# Mutations in a minibinder against a Pseudomonas tetratricopeptide repeat protein

Target, a tetratricopeptide repeat protein from Pseudomonas: MSESDFRDIKRQLIRYLSSGLDEKAVDYFKERSHSLSESTFAECLGDICFYQRDFAQAIKHYEVATQLAPGQVIARYLFLAGVSNERASNYVEAFKYYQAAIEAEPSFVDTYLELGAMLVKVGDLEGALQCYEDAIEIEPADLASHESLASILAELRRRTPEKYADKYSASKATVEKMRRSGKSTPSNRHAAW

Starting minibinder: MLRKFKFLPIFLELFPEFIEEVEEVLEDADEDDESPESVEFKIQKPLVRFIRKFQRKFRKLKK

Predicted structure:
């Protein structure tokens, strides 16, 4: 199996999963699974579990994949490692994992949202603001990103009204417009695992 | 001309604030008889802030 063939299989699998087409994703994976290496097979199982929100099983499959191919970088695994460390209040390790996840998959908006939320917890509101702005640049229709931006701007406006009042008002108007239109992209934010 | 100590000005700018925050944590821990493990936990927040600010400023020096 060539590396470009695996990239195509993974891309199509993720397209089905991110579109909520779980049965198509599983059928597609079954049709292609015999051509996958043990490592890429495990990675795809991890992706399936990830989108089904079974993060404990996703981690187990990703760990198998990395054991079978130790140089492999799996962005969603790095993301889950960041969340796990953050929940344990290991903020330095979580920061490292979130940065590695962004480097591996710059288009995965959830990493920016979780990193931004962690930066709020550590009192780095400017860093959180940047994370939310980056998320919006990647996926402008993501309502969760805009809601997070408005939330942090509300706090920044309270601290430094002259600097942030206009940005806050614009962010609030954008969120209200998106809620009325119903054209927003739902966040795939994990809540508990 | 390239600055030979390009990381040092950034460190000197950011480190005093970091140390002040750590000293506050240590002073509070002494008043409350906190364990060393609790203190290490509290120090992570200012450390993350220091690391991120340093990384951002260092990137800007690479023009």
């Amino acid at each position: 199996m060539s590396e470009s063939d695996f990239r195509d299989i993974k891309r199509q699998l993720i397209r089905y999963l991110s579109s909520g087409l779980d049965e198509k994703a599983v059928d597609y994976f079954k049709e292609r699974s015999h051509s996958l290496s043990e490592s890429t097979f495990a990675e795809c199982l991890g992706d399936i579990c990830f989108y089904q929100r079974d993060f404990a099983q996703a981690i187990k499959h990703y760990e198998v994949a990395t054991q079978l191919a130790p140089g492999q970088v799996i962005a969603r695994y790095l993301f889950l490692a960041g969340v796990s460390n953050e929940r344990a209040s290991n903020y330095v390790e979580a920061f490292k994992y979130y940065q590695a996840a962004i480097e591996a998959e710059p288009s995965f908006v959830d990493t920016y949202l979780e990193l931004g939320a962690m930066l709020v917890k550590v009192g780095d509101l400017e860093g959180a603001l940047q994370c939310y702005e980056d998320a919006i640049e990647i996926e402008p229709a993501d309502l969760a990103s805009h809601e997070s931006l408005a939330s942090i701007l509300a706090e920044l406006r309270r601290r430094t009204p002259e600097k942030y009042a206009d940005k806050y008002s614009a962010s609030k108007a954008t969120v209200e417009k998106m809620r009325r239109s119903g054209k927003s992209t739902p966040s795939n934010r994990h809540a508990a695992w | 001309m390239l600055r030979k100590f390009k990381f040092l000005p950034i460190f000197l700018e950011l480190f005093p604030e970091f140390i002040e925050e750590v000293e506050e944590v240590l002073e509070d821990a002494d008043e409350d008889d906190e364990s060393p493990e609790s203190v290490e936990f509290k120090i992570q927040k200012p450390l993350v802030r220091f690391i991120r600010k340093f990384q951002r400023k260092f990137r800007k020096l690479k023009k």

All structures and effects on binding described here come from computation, not experiment.

## Step 1: Leu47Ala/Val48Leu/Arg49Glu

These three residues lie in the binder's second helix. Leu47 touches target Val92, and Val48 sits against target Tyr91, Val92, Phe95 and Val122. Arg49 hydrogen-bonds to the backbone of target Val122 and contacts Gly123 and Asp124.

Against the parent sequence, here the starting design, the mutations are predicted to give a far poorer binder. No reliable complex is modelled. Altered hydrophobic packing and a negative charge near target Asp124 could both contribute, but their effects cannot be separated.

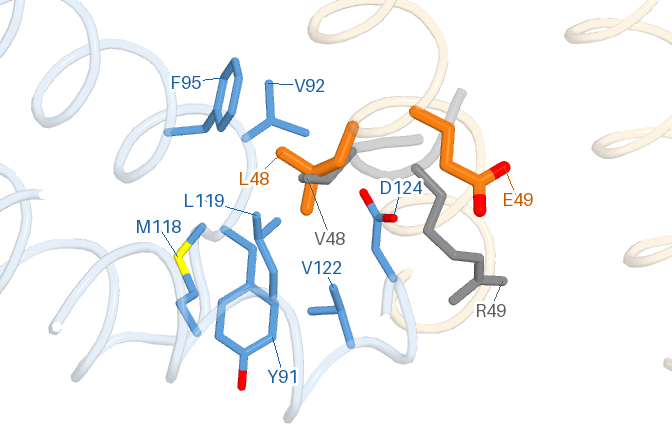
Val48Leu and Arg49Glu near target Tyr91, Phe95, Val122 and Asp124, with old side chains gray, new ones orange and target residues blue. In every panel, a dashed line is a polar contact in that particular model; the text follows the consensus of the predictions, so the two can differ.

## Step 2: Arg49Gln

Binder Arg49, which lies along target residues 122 to 124, becomes a shorter, neutral glutamine.

Set against the parent sequence, the variant is a weaker predicted binder. Gln49 still touches target Asp124, but its hydrogen bond goes to the backbone of Gly123 instead of Val122. Binder Lys45 also loses contact with target Tyr91. Arginine's reach and positive charge probably suit this acidic site better.

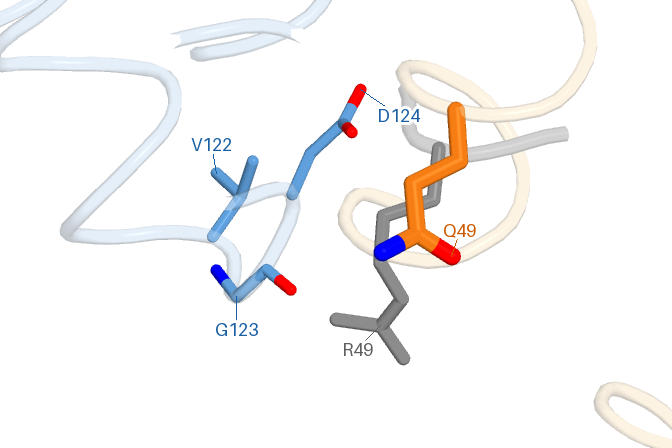
Arg49Gln beside target Val122, Gly123 and Asp124.

## Step 3: Val48Leu

Binder Val48, nestled among target Tyr91, Val92, Phe95 and Val122, is now mutated alone.

For the modelled complex, Val48Leu is an affinity-reducing change, and the binder's placement becomes uncertain. Leucine is hydrophobic too, so the likely problem is its greater length and different branching in a snug site.

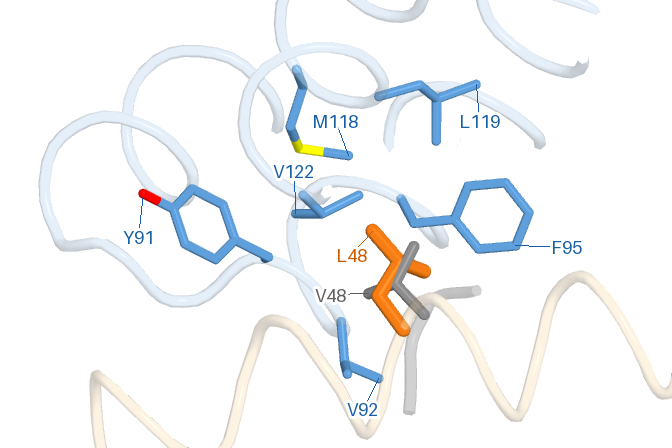
Val48Leu among target Tyr91, Val92, Phe95 and Val122.

## Step 4: Gln44Asn/Lys45Ser/Gln55Asp

In the second helix, binder Gln44 touches target Asn90, Tyr91 and Val92, hydrogen-bonding to the backbone of the latter two. Lys45 contacts target Tyr91 and Val122 and bonds to the backbone of Lys121. Gln55 hydrogen-bonds to target Gln99.

The variant is predicted to underperform the parent sequence by a wide margin, and no dependable binding mode emerges. All three side chains are shorter and may no longer reach their partners.

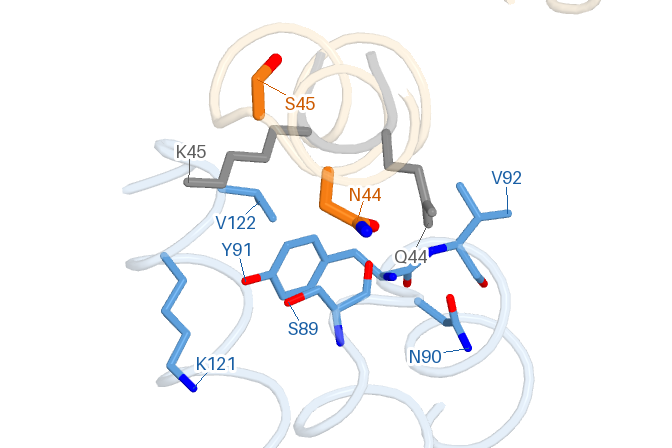
Gln44Asn and Lys45Ser, overlaid on the earlier design's pose, near target Tyr91, Val92, Lys121 and Val122.

## Step 5: Arg52His

Binder Arg52, in the same helix, lies against target Phe95, Leu119 and Gly127 and forms a salt bridge with Asp124.

Arg52His is predicted to leave binding about unchanged, and the parent sequence is retained. His52 keeps the packing against those three target residues and hydrogen-bonds to Asp124. Binder Arg56 takes over the salt bridge and touches target Glu126 and Gly127, while binder Leu47 loses target Val92. The substitute bridge may explain the tolerance.

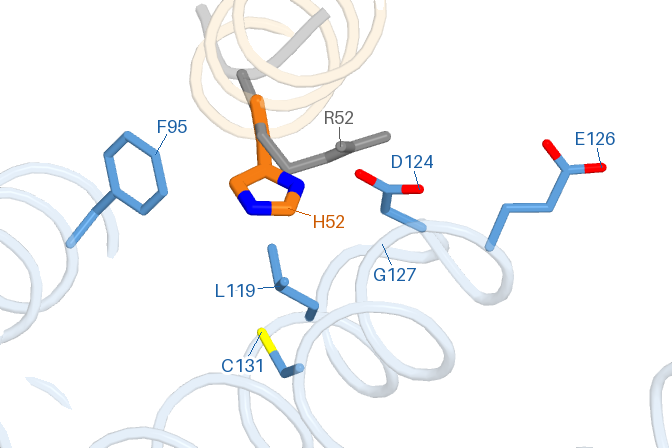
Arg52His near target Phe95, Leu119, Asp124 and Gly127.

## Step 6: Gln55Asp

Binder Gln55, the hydrogen-bond partner of target Gln99, is mutated alone.

The variant is a roughly equivalent binder in the prediction and is not adopted. Asp55 loses the bond and only grazes target Phe95. That bond therefore seems dispensable, which points to binder positions 44 and 45 as the likelier source of the loss in step 4.

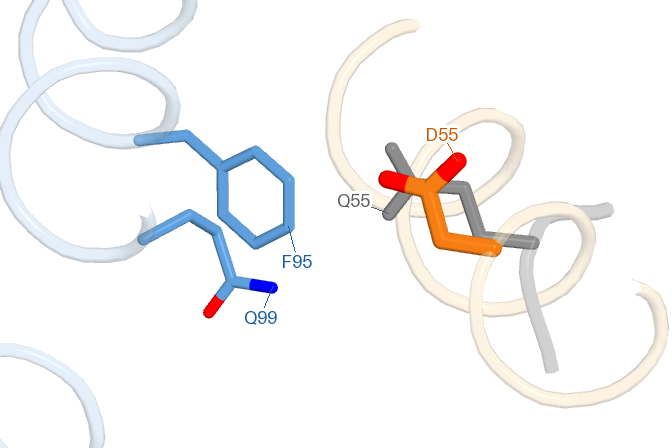
Gln55Asp beside target Phe95 and Gln99.

## Step 7: Ile51Met

Binder Ile51, one helical turn beyond Val48, touches only Phe95 on the target.

Ile51Met is a predicted affinity-enhancing change, and the variant becomes the parent sequence. Met51 contacts target Val92, Phe95 and Lys96. Elsewhere, binder Gln55 now packs against target Gln99, while binder Lys45 and Arg49 lose contact with target Tyr91 and Gly123, respectively. The longer, flexible methionine probably covers more nonpolar surface, which can include the hydrocarbon stem of Lys96.

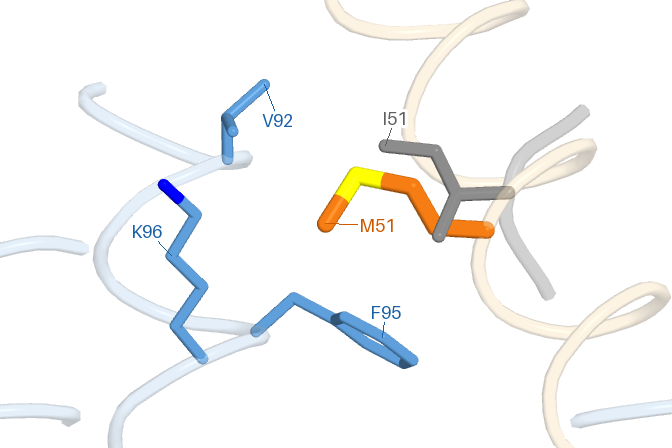
Ile51Met beside target Val92, Phe95 and Lys96.

## Step 8: Arg49Phe/Gln55Arg/Arg59Ile

Binder Arg49 bonds to the backbone of target Val122 and touches Asp124. Farther along the helix, Gln55 rests against target Gln99, which Arg59 only brushes.

The variant falls far short of the parent sequence in predicted binding, with no well-defined complex. Phenylalanine lacks arginine's charge and side-chain hydrogen bonding, so a cost at position 49 would agree with step 2, though the other mutations may contribute.

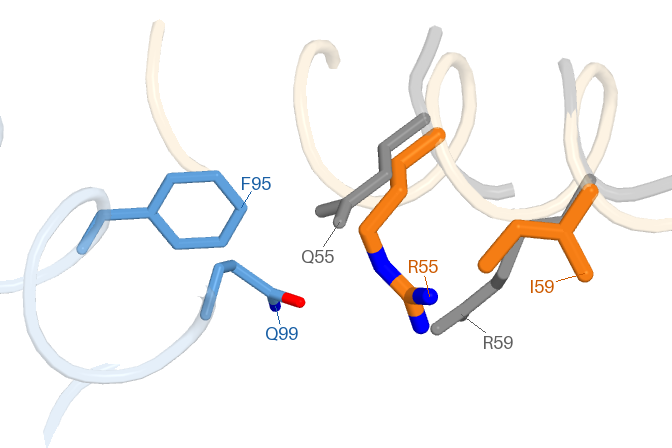
Gln55Arg and Arg59Ile, overlaid on the earlier design's pose, near target Phe95 and Gln99.

## Step 9: Lys45Ser/Met51Lys/Arg52Asp

Binder Lys45 touches target Val122, and Met51 covers target Val92, Phe95 and Lys96. Arg52 contacts target Phe95, Leu119 and Gly127 and pairs with Asp124.

These mutations are expected to leave a much poorer binder than the parent sequence. Its position on the target is unresolved. Like charges may be partly responsible, since the earlier pose would put Lys51 near target Lys96 and Asp52 near target Asp124.

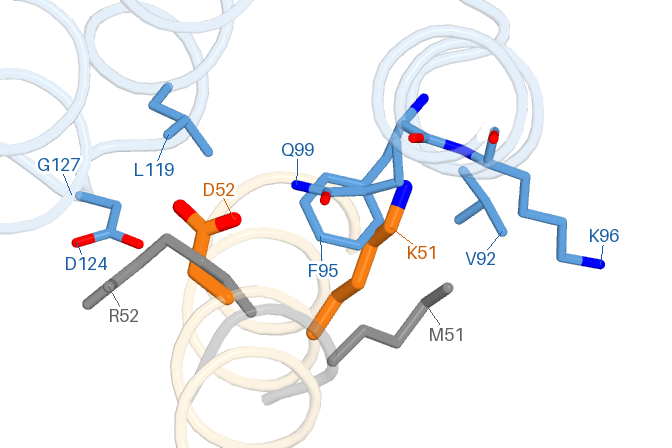
Met51Lys and Arg52Asp, overlaid on the earlier design's pose, near target Phe95, Lys96 and Asp124.

## Step 10: Lys4Met/Phe41Ile/Gln55Asn

Binder Lys4, in the first helix, has no persistent target contact. In the second helix, Phe41 touches target Ser89 and Tyr91, and Gln55 touches target Gln99.

The variant is a stronger predicted binder than the parent sequence, and all three mutations are carried forward. Met4 also lacks a stable contact, Ile41 keeps both of phenylalanine's partners, and Asn55 only skims target Phe95 and Gln99. These contacts do not explain the gain, and no single mutation can be credited.

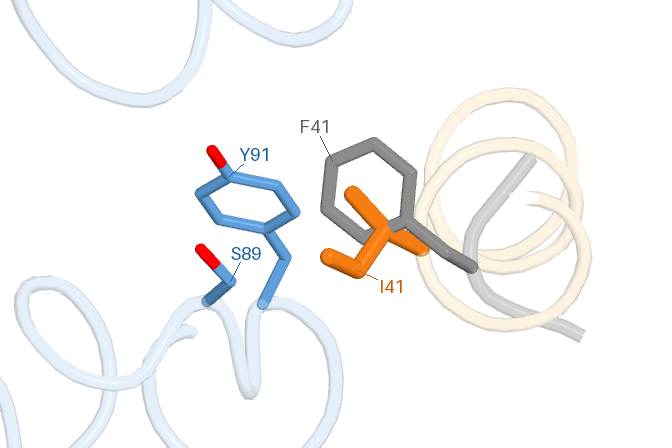
Phe41Ile beside target Ser89 and Tyr91.

## Step 11: Met51Lys

Binder Met51, spanning target Val92, Phe95 and Lys96, is mutated alone.

In the model, Met51Lys is a strongly affinity-reducing change and yields no trustworthy complex. Lysine is similarly long and flexible, so the likely cause is its positive charge, placed on a hydrophobic patch beside target Lys96. This mutation could by itself account for the loss in step 9.

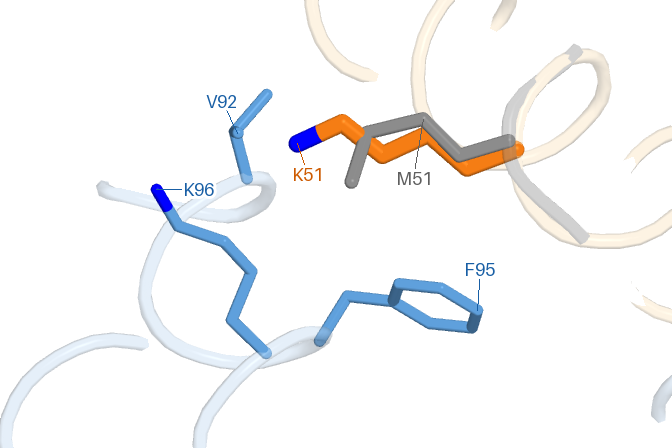
Met51Lys, overlaid on the earlier design's pose, beside target Val92, Phe95 and Lys96.

## Step 12: Ile41Met/Val48Ala/Arg59Val

Binder Ile41 contacts target Ser89 and Tyr91, and Val48 occupies the site formed by target Tyr91, Val92, Phe95 and Val122. Arg59 has no lasting contact.

The variant is predicted to perform far below the parent sequence, and its binding mode is uncertain. Alanine may leave the site at position 48 underfilled, although that mutation is not tested alone.

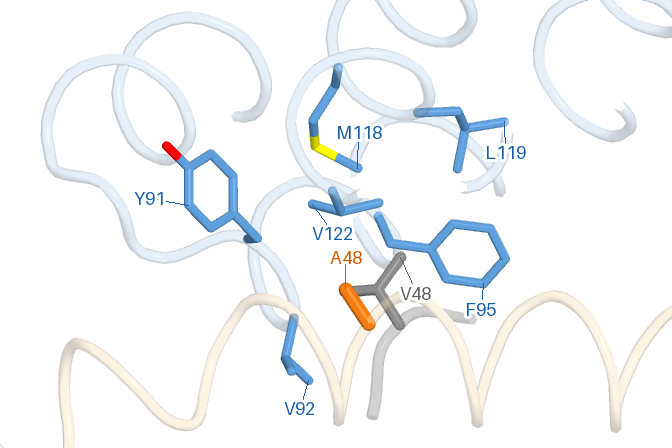
Val48Ala among target Tyr91, Val92, Phe95 and Val122.

## Step 13: Val48Tyr

Binder Val48, in that same hydrophobic site, is exchanged for a large aromatic residue.

Against the parent sequence, Val48Tyr is predicted to give a far poorer binder, with no reliable placement. The ring probably cannot fit between the binder helix and the target. Together with the leucine and alanine variants, this suggests a site closely matched to valine.

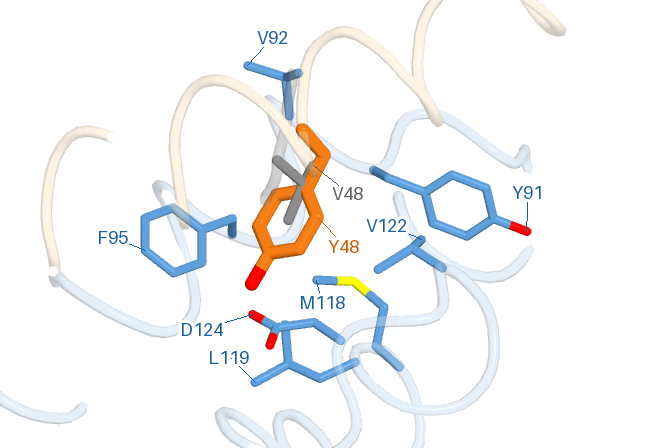
Val48Tyr among target Tyr91, Val92, Phe95 and Val122.

## Step 14: Gln44Met

In the current parent sequence, binder Gln44 hydrogen-bonds to the backbone of target Ser89, Tyr91 and Val92 and also touches Asn90.

The variant is a much weaker binder by prediction, and no convincing complex forms. Methionine has similar length but no amide, while the asparagine in step 4 has the amide but less reach. The position probably needs both.

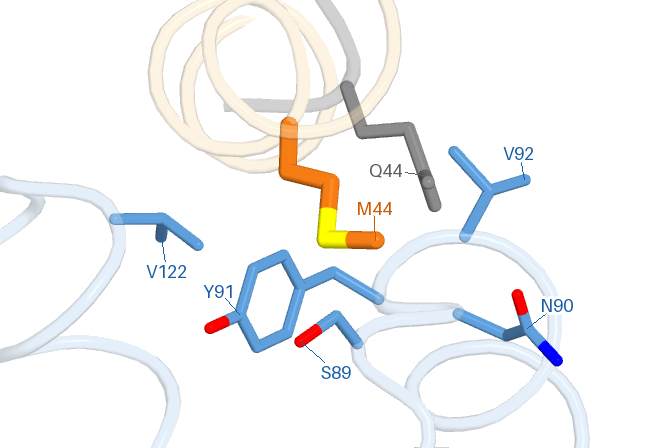
Gln44Met, overlaid on the earlier design's pose, near target Ser89, Asn90, Tyr91 and Val92.

## Step 15: Ser38Thr/Lys42Asn/Ile43Val

These three binder residues precede Gln44 in the second helix, and none touches the target consistently.

Together the mutations are predicted to enhance affinity, and the variant becomes the parent sequence. The new residues make no regular target contacts either, so the interface does not explain the gain. An indirect effect on the helix is possible.

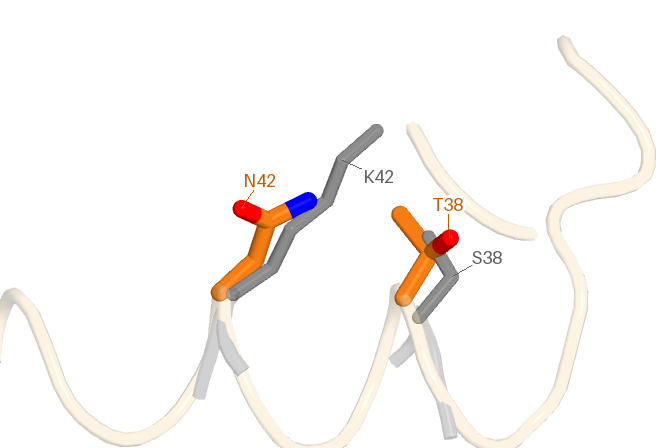
Ser38Thr and Lys42Asn, with no target residue close enough to be drawn.

## Step 16: Lys45Trp/Arg49Val/Arg52Leu

Binder Lys45 touches target Val122. Arg49 bonds to that residue's backbone and contacts target Asp124, while Arg52 bridges to Asp124 and lies against target Phe95, Leu119 and Gly127.

The variant is predicted to underperform the parent sequence greatly and has no dependable pose. Replacing three basic residues with hydrophobic ones probably deprives target Asp124 of its polar partners, and tryptophan may add crowding. The individual costs are unknown.

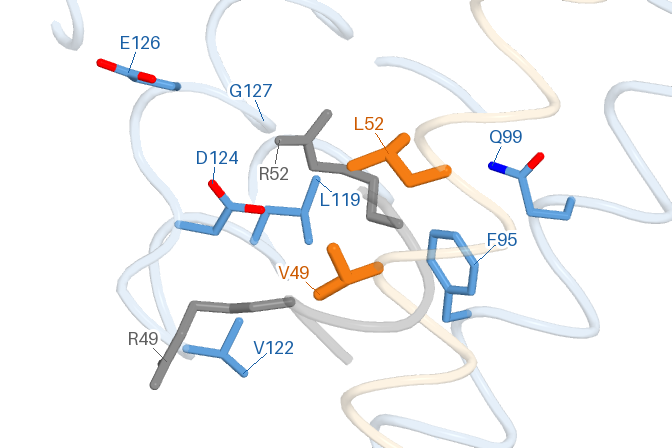
Arg52Leu and Arg49Val near target Phe95, Leu119, Val122 and Asp124.

## Final design and what the target favors

The best design is that of step 15. It carries Lys4Met/Ser38Thr/Phe41Ile/Lys42Asn/Ile43Val/Ile51Met/Gln55Asn and is predicted to bind far better than the starting design, through a confidently modelled interface.

Final sequence: MLRMFKFLPIFLELFPEFIEEVEEVLEDADEDDESPETVEINVQKPLVRFMRKFNRKFRKLKK

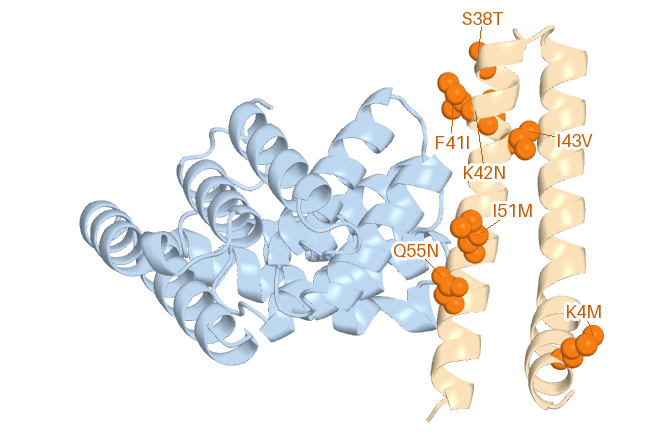
The final complex, with the target pale blue, the binder pale orange and side chains that differ from the start as orange spheres.

The predictions favor one helix laid across the hydrophobic patch of target Tyr91, Val92, Phe95 and Val122, with polar anchors on either side. At the center, they favor a compact valine at binder position 48 and a long, uncharged methionine at 51. Binder Ile41, Lys45 and Leu47 add surrounding contacts, though none is varied alone.

One anchor is binder Gln44, whose amide appears to need its full reach to bond to the target backbone. The other is binder Arg49 and Arg52 around target Asp124. Histidine is tolerated at 52, possibly because binder Arg56 supplies the salt bridge. The hydrogen bond from binder position 55 appears unnecessary.

The predictions argue against larger side chains at binder position 48, lysine at 51, methionine at 44 and glutamine at 49. With less certainty, because they appear only in combinations, they also disfavor alanine at 48, shorter residues at 44 and 45, and acidic or hydrophobic replacements for the arginines facing target Asp124.